Designing a minibinder against a cytidyltransferase-like protein

The target is a cytidyltransferase-like protein from Micrococcales.

Target sequence: MSKPFRHGLALGKFYPLHAGYSNLIRKALRQCDEVTVQLLVNSAETNPLKTRLTWLQQEHPNANIVAGVDDSEVDFDSPTAWDEHMRAIERLLPKPIDAAFTSNECSAELVRRLGALWVQVDPG

Starting binder: SKEEIIKEFFKKLGKLLGSDNPQARAALRVLKRIEKEPGPEMVEKAKLLLKALKNFEDKEFRKLVKKTLKKLEEEEEKERKRQ

Co-folded model of the target and the binder:
Amino acid sequence: MSKPFRHGLALGKFYPLHAGYSNLIRKALRQCDEVTVQLLVNSAETNPLKTRLTWLQQEHPNANIVAGVDDSEVDFDSPTAWDEHMRAIERLLPKPIDAAFTSNECSAELVRRLGALWVQVDPG
Amino acid sequence: SKEEIIKEFFKKLGKLLGSDNPQARAALRVLKRIEKEPGPEMVEKAKLLLKALKNFEDKEFRKLVKKTLKKLEEEEEKERKRQ
Repeated sequence: MSKPFRHGLALGKFYPLHAGYSNLIRKALRQCDEVTVQLLVNSAETNPLKTRLTWLQQEHPNANIVAGVDDSEVDFDSPTAWDEHMRAIERLLPKPIDAAFTSNECSAELVRRLGALWVQVDPG
Repeated sequence: SKEEIIKEFFKKLGKLLGSDNPQARAALRVLKRIEKEPGPEMVEKAKLLLKALKNFEDKEFRKLVKKTLKKLEEEEEKERKRQ
């Protein structure tokens, strides 16, 4: 039997890692046939990207975990900043998504632009 | 029954969603996958869809979703009390 969602997206910085991030990814895996996890970082960050990526891949071998850079400004009210955010996200999406799994309050604009359902996930 | 509550929601969902709204199209794709399932699985998956739809753009639609979830909770409570 297929799951309700064909393709789901989870995204974040995933640093520092804690149980909430793994719970979010596991909930996505239980509800989607495929899950893409996007690790988006700013190029100016000093935190090791490769270590986070390796850790997520080891913890969630059934998810498609990809990493990329998003150097756009953090301004949730700026349409231009959102355009840059979306370009970074869309470059790392192999297929359209049905749902995004996030606990971030700014997710409404993200899902509107993606044409996806918003599955709000409580850290639990 | 819970199945009847969900089937009524599915009928209303199809009537309310605009043709050009990408999030509405995503909801309809998921609905079509779910409605083919056997009753108990259809109910379980429909509740997941309903929870995702609580954040939908359309205010009247969000009201319908909340009302449907409330009806399901009331039906489940009745079932527990009968046991």

All structures and binding effects here are computed predictions, and experiments might show something different.

Problem: What do the edits Q23H, K45T and E57D do to the starting binder?

Solution: This candidate is predicted to bind much more weakly, so the start remains the working design. Originally, binder Gln23 (helix 2) and Lys45 (helix 3) hydrogen-bond to the backbone of target Ala116 and Ser2, respectively, while loop residue Glu57 rests against target Arg112. Losing these contacts may matter, but the candidate cannot be placed reliably.

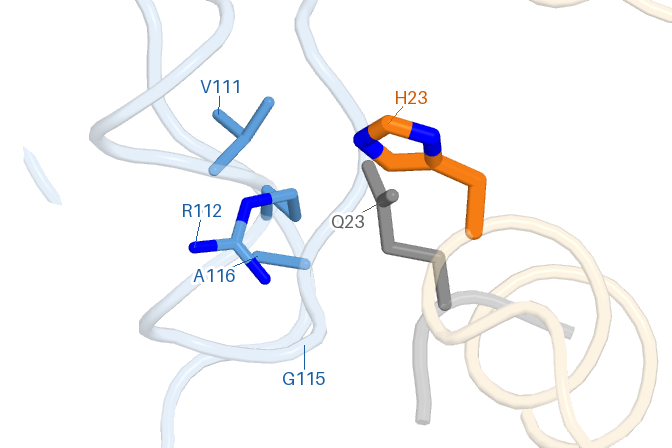
Q23H near target Arg112, Gly115 and Ala116, with the old side chain gray, the new one orange and target residues blue. Dashes in these pictures mark polar contacts in a single prediction; only those that persist from model to model count as bonds in the text.

Problem: How does the binder fare with S19P and K45A?

Solution: Predicted affinity is about the same, and neither edit is kept. Loop position 19 makes no lasting contact either way. Ala45 gives up the hydrogen bond to target Ser2 but still meets target Pro4, suggesting that this bond is dispensable.

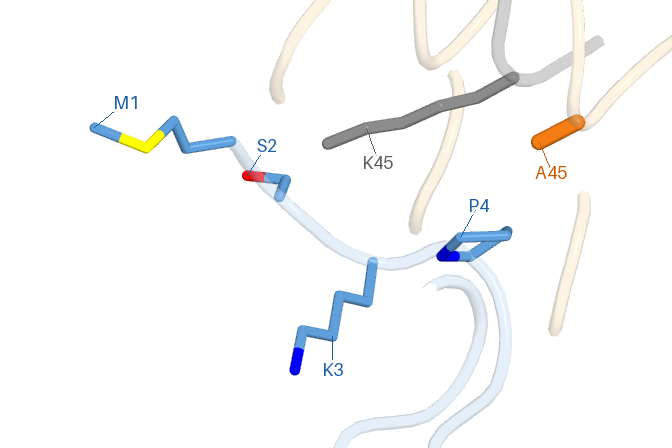
K45A beside target Ser2, Lys3 and Pro4.

Problem: What follows from V30F, P38Y and N55E?

Solution: The calculation strongly disfavors them. In the working design, Val30 on helix 2 nestles against target Pro4 and Phe5, Pro38 against target Met1, and Asn55 against target Trp118. Phenylalanine may be too bulky at position 30, though no dependable complex emerges to show this.

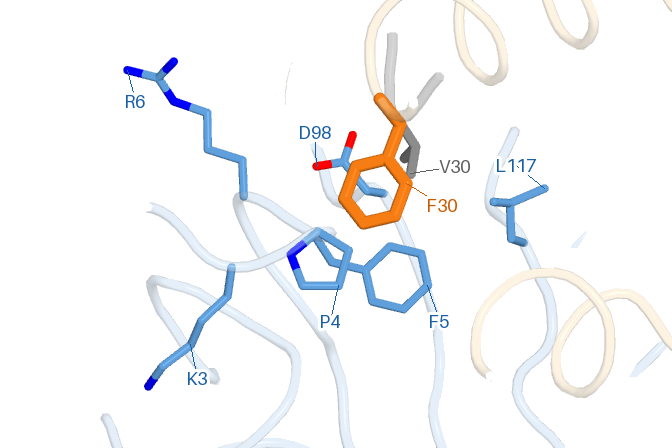
V30F overlaid on the earlier pose, near target Pro4, Phe5 and Asp98.

Problem: Do P22K, L48K and A52Y help or hurt?

Solution: Together they are expected to hurt. Lys22 meets target Gly115, and Tyr52 on helix 3 reaches target Phe5, Gln31 and Val119. However, Lys48 only grazes target Gln31, where leucine sat snugly, and binder Arg33 loses its hydrogen bond to target Pro4. The losses may outweigh the added packing.

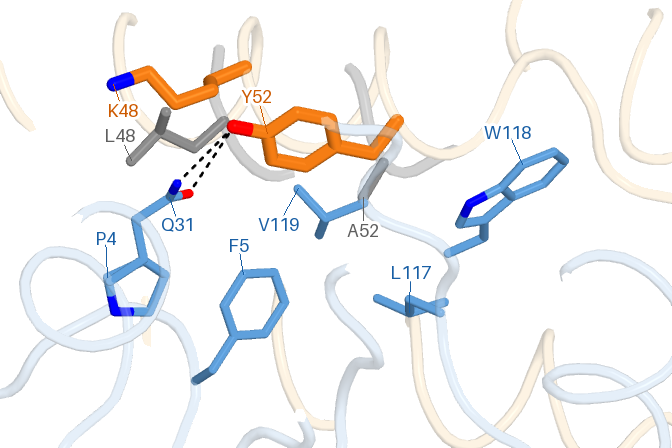
A52Y and L48K with target Phe5, Gln31 and Val119.

Problem: What happens with P22Q and Q23Y, both on helix 2?

Solution: The pair is expected to reduce affinity, and the binder's placement becomes uncertain. Pro22 only brushes target Gly115, so the likelier cost is removing the Gln23 amide that bonds to target Ala116.

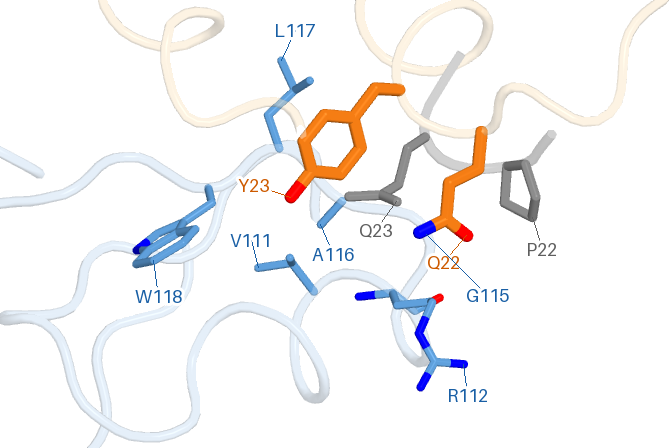
Q23Y and P22Q near target Gly115 and Ala116.

Problem: How do I34T and E37R affect the complex?

Solution: They are predicted to destabilize it greatly, leaving no clear binding arrangement. Ile34 on helix 2 normally covers target Pro4, while loop residue Glu37 skims target Met1 and Ser2. A smaller, polar threonine may suit the nonpolar proline ring poorly, although arginine could also contribute.

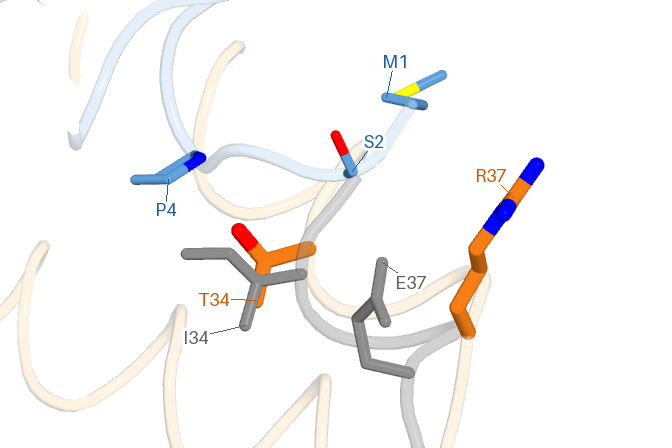
E37R and I34T beside target Met1, Ser2 and Pro4.

Problem: What if Q23Y is paired with K45Y?

Solution: The candidate is predicted to bind far more weakly. Both replaced side chains hydrogen-bond to the target backbone, and large rings may be unable to reproduce that geometry. Their new contacts are unresolved.

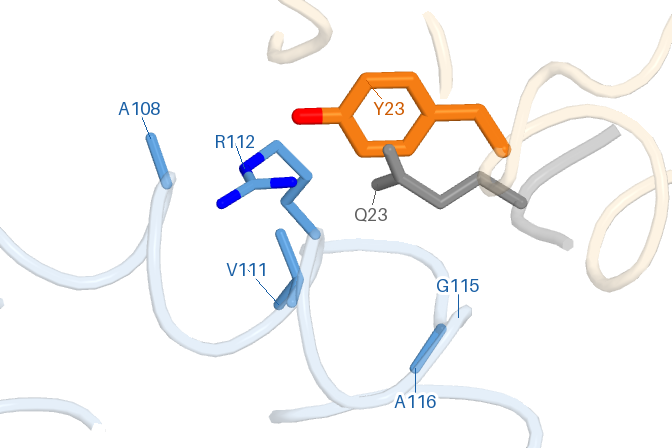
Q23Y near target Val111, Arg112 and Ala116.

Problem: What comes of K45A, L48Y and F61V?

Solution: This candidate is predicted to bind much more tightly and becomes the working design. Where Leu48 meets only target Gln31, Tyr48 spans target Gln31 and Pro4. Ala45 makes only glancing contact, and binder Phe56 settles onto target Leu117. The broader ring at 48 is a plausible cause, since K45A appeared earlier in a neutral pair. Still, position 61 on helix 4 could act indirectly, despite making no stable target contact.

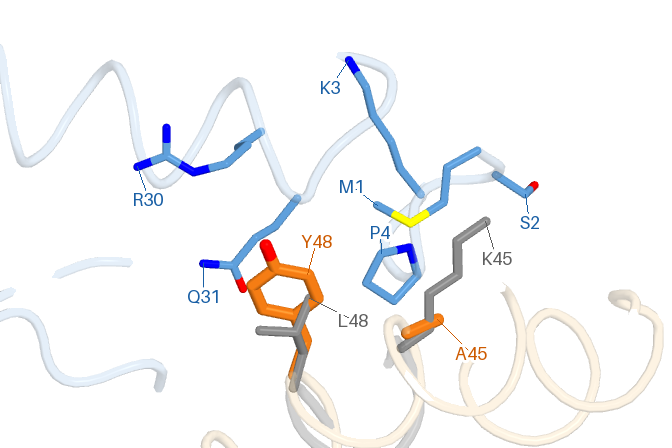
L48Y and K45A with target Ser2, Pro4 and Gln31.

Problem: How does this working design respond to E37H and A45W?

Solution: Expected affinity hardly changes, and the edits are dropped. Trp45 lies along target Ser2, Lys3 and Pro4, but His37 has no lasting contact and binder Glu41 leaves target Met1. Position 45 seems to have room for a large side chain without needing one.

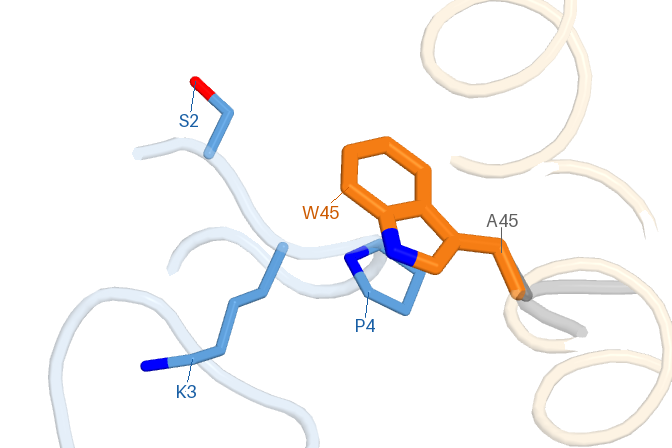
A45W beside target Ser2, Lys3 and Pro4.

Problem: What is the effect of Q23Y, A45I and A52S?

Solution: They are expected to hurt badly, and no reliable fit is found. In the working design, Gln23 rests on target Arg112 and Gly115 while bonding to target Ala116, and Ala52 meets target Leu117. Losing the amide and putting a polar serine beside leucine could both be costly.

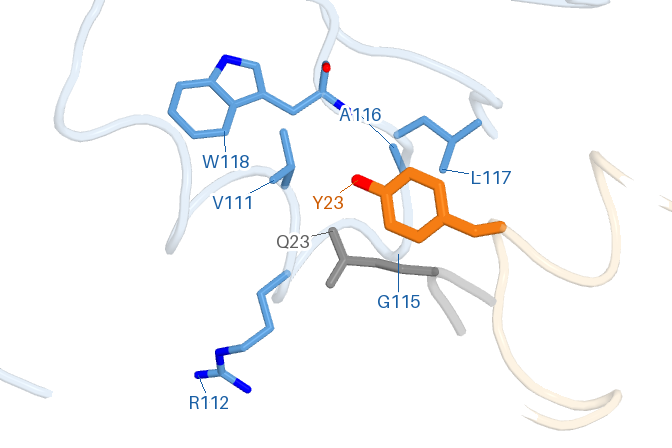
Q23Y overlaid on the earlier pose, near target Arg112, Gly115 and Ala116.

Problem: Where do Q23Y, E41M and L49I lead?

Solution: This set is heavily disfavored by the calculation, with its position on the target in doubt. On helix 3, Glu41 ordinarily touches target Met1 and Leu49 just reaches target Leu117. Suspicion again falls on replacing Gln23, though that edit is not isolated.

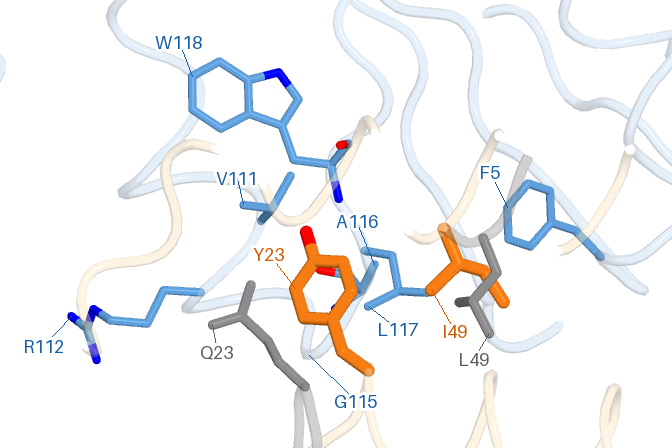
Q23Y and L49I overlaid on the earlier pose, with target Phe5, Ala116 and Leu117.

Problem: How do A26P, E41A and K51E compare with the working design?

Solution: They are expected to reduce affinity. Pro26 presses on target Ala116 and Leu117, where alanine had little contact, but Ala41 loses target Met1 and position 51 stays uninvolved. Binder Gln23 also loses its packing and Arg33 its bond to target Pro4, suggesting that proline distorts helix 2.

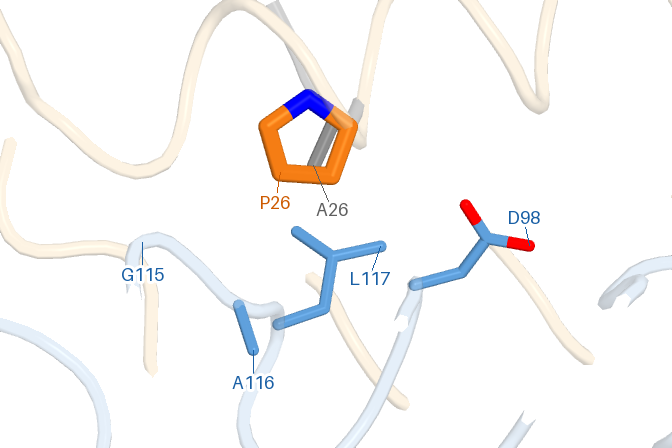
A26P near target Asp98, Ala116 and Leu117.

Problem: What do E41K, L53F and N55E, all on helix 3, do?

Solution: They are predicted to destabilize the complex severely. Phe53 sits more closely on target Leu117, but Lys41 withdraws from target Met1 and Glu55 lacks asparagine's hydrogen bond to target Gln120. Binder Tyr48 slips off target Pro4 toward Val119, and binder Phe56 leaves target Leu117, so the helix may have shifted unfavorably.

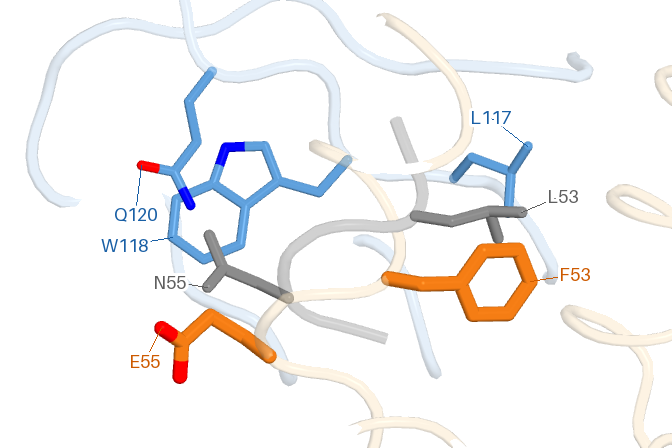
N55E and L53F with target Leu117, Trp118 and Gln120.

Problem: What results from Q23W, R33N and E37D?

Solution: The candidate is predicted to bind far more weakly and has no trustworthy placement. Binder Arg33 normally hydrogen-bonds to the backbone of target Lys3 and Pro4 and forms a salt bridge with target Asp33. Short, neutral asparagine probably cannot substitute, and the Gln23 amide is removed as well.

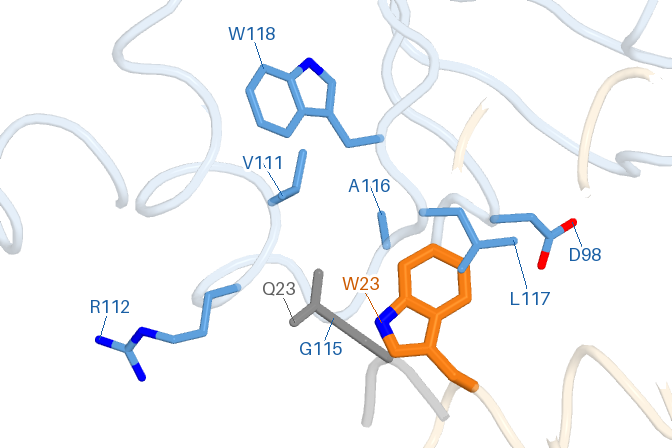
Q23W overlaid on the earlier pose, near target Arg112, Gly115 and Ala116.

Problem: How does a candidate with I34V and Y48F fare?

Solution: The calculation has no clear preference, so the working design stands. Val34 still covers target Pro4, and Phe48 still spans target Pro4 and Gln31. The ring at 48 therefore seems to matter more than its hydroxyl.

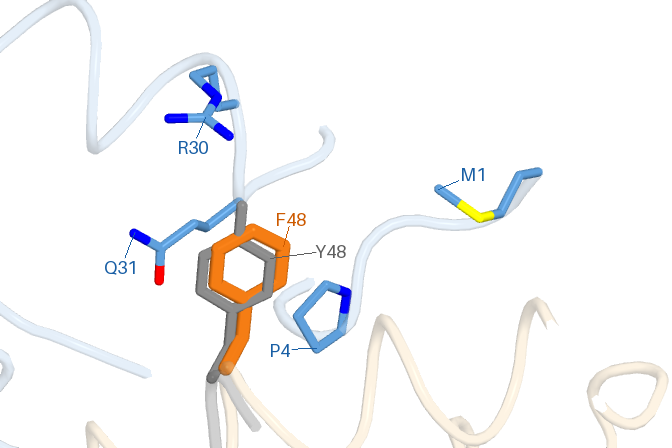
Y48F beside target Pro4, Arg30 and Gln31.

Problem: What happens with E37K and L49F?

Solution: The pair is expected to enhance affinity and joins the working design. Whereas Glu37 only brushes target Ser2, Lys37 hydrogen-bonds to the backbone of target Lys3. The larger Phe49 lies against target Leu117, which leucine scarcely reached. Binder Glu41 and Glu44 also engage target Ser2, although Ala52 loses target Leu117. Either edit, or both, could explain the gain.

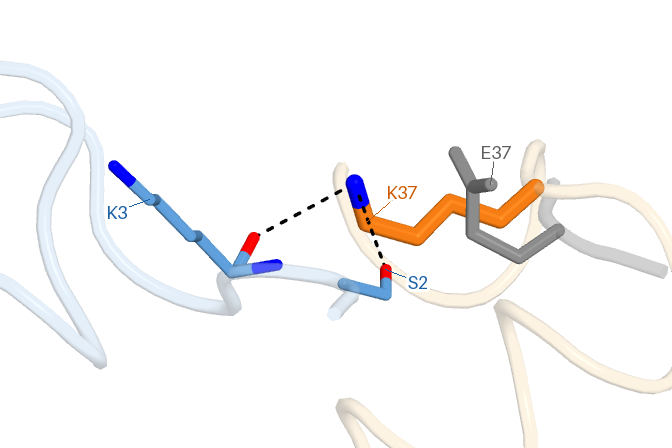
E37K beside target Ser2 and Lys3.

The best design overall carries E37K, K45A, L48Y, L49F and F61V, and is predicted to bind much more tightly than the start.

Final binder: SKEEIIKEFFKKLGKLLGSDNPQARAALRVLKRIEKKPGPEMVEAAKYFLKALKNFEDKEVRKLVKKTLKKLEEEEEKERKRQ

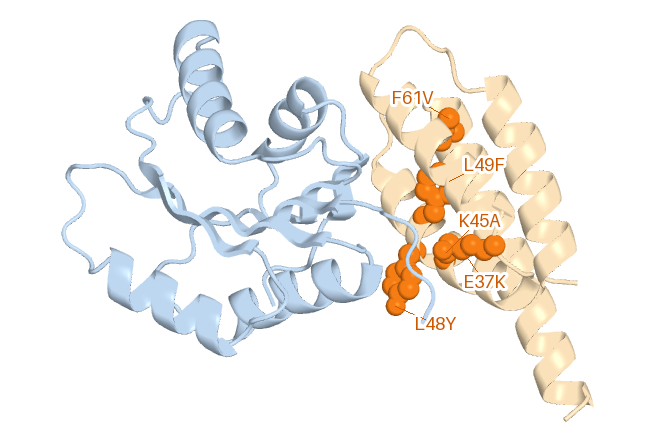
The final complex, with the target pale blue, the binder pale orange and side chains that differ from the start as orange spheres.

The predictions favor a binder that holds both the target's N-terminal loop around Pro4 and its strand at Leu117. Polar side chains bond to exposed backbone: Gln23 to target Ala116, Arg33 to target Lys3 and Pro4, Lys37 to target Lys3, and Asn55 to target Trp118. Salt bridges join binder Arg29, Arg33 and Glu44 to target Asp98, Asp33 and Arg30, respectively.

For packing, the favored designs place valine at 30 and isoleucine or valine at 34 against target Pro4. They have an aromatic ring at 48 between target Pro4 and Gln31, and the best sets Phe49 and Phe56 on target Leu117. Alanine suffices at 45.

The predictions argue most consistently against aromatic replacements for Gln23. They also disfavor candidates with proline at 26, phenylalanine at 30, asparagine at 33, threonine at 34, lysine at 48 or glutamate at 55, although each of these comes with other edits and its own cost is uncertain.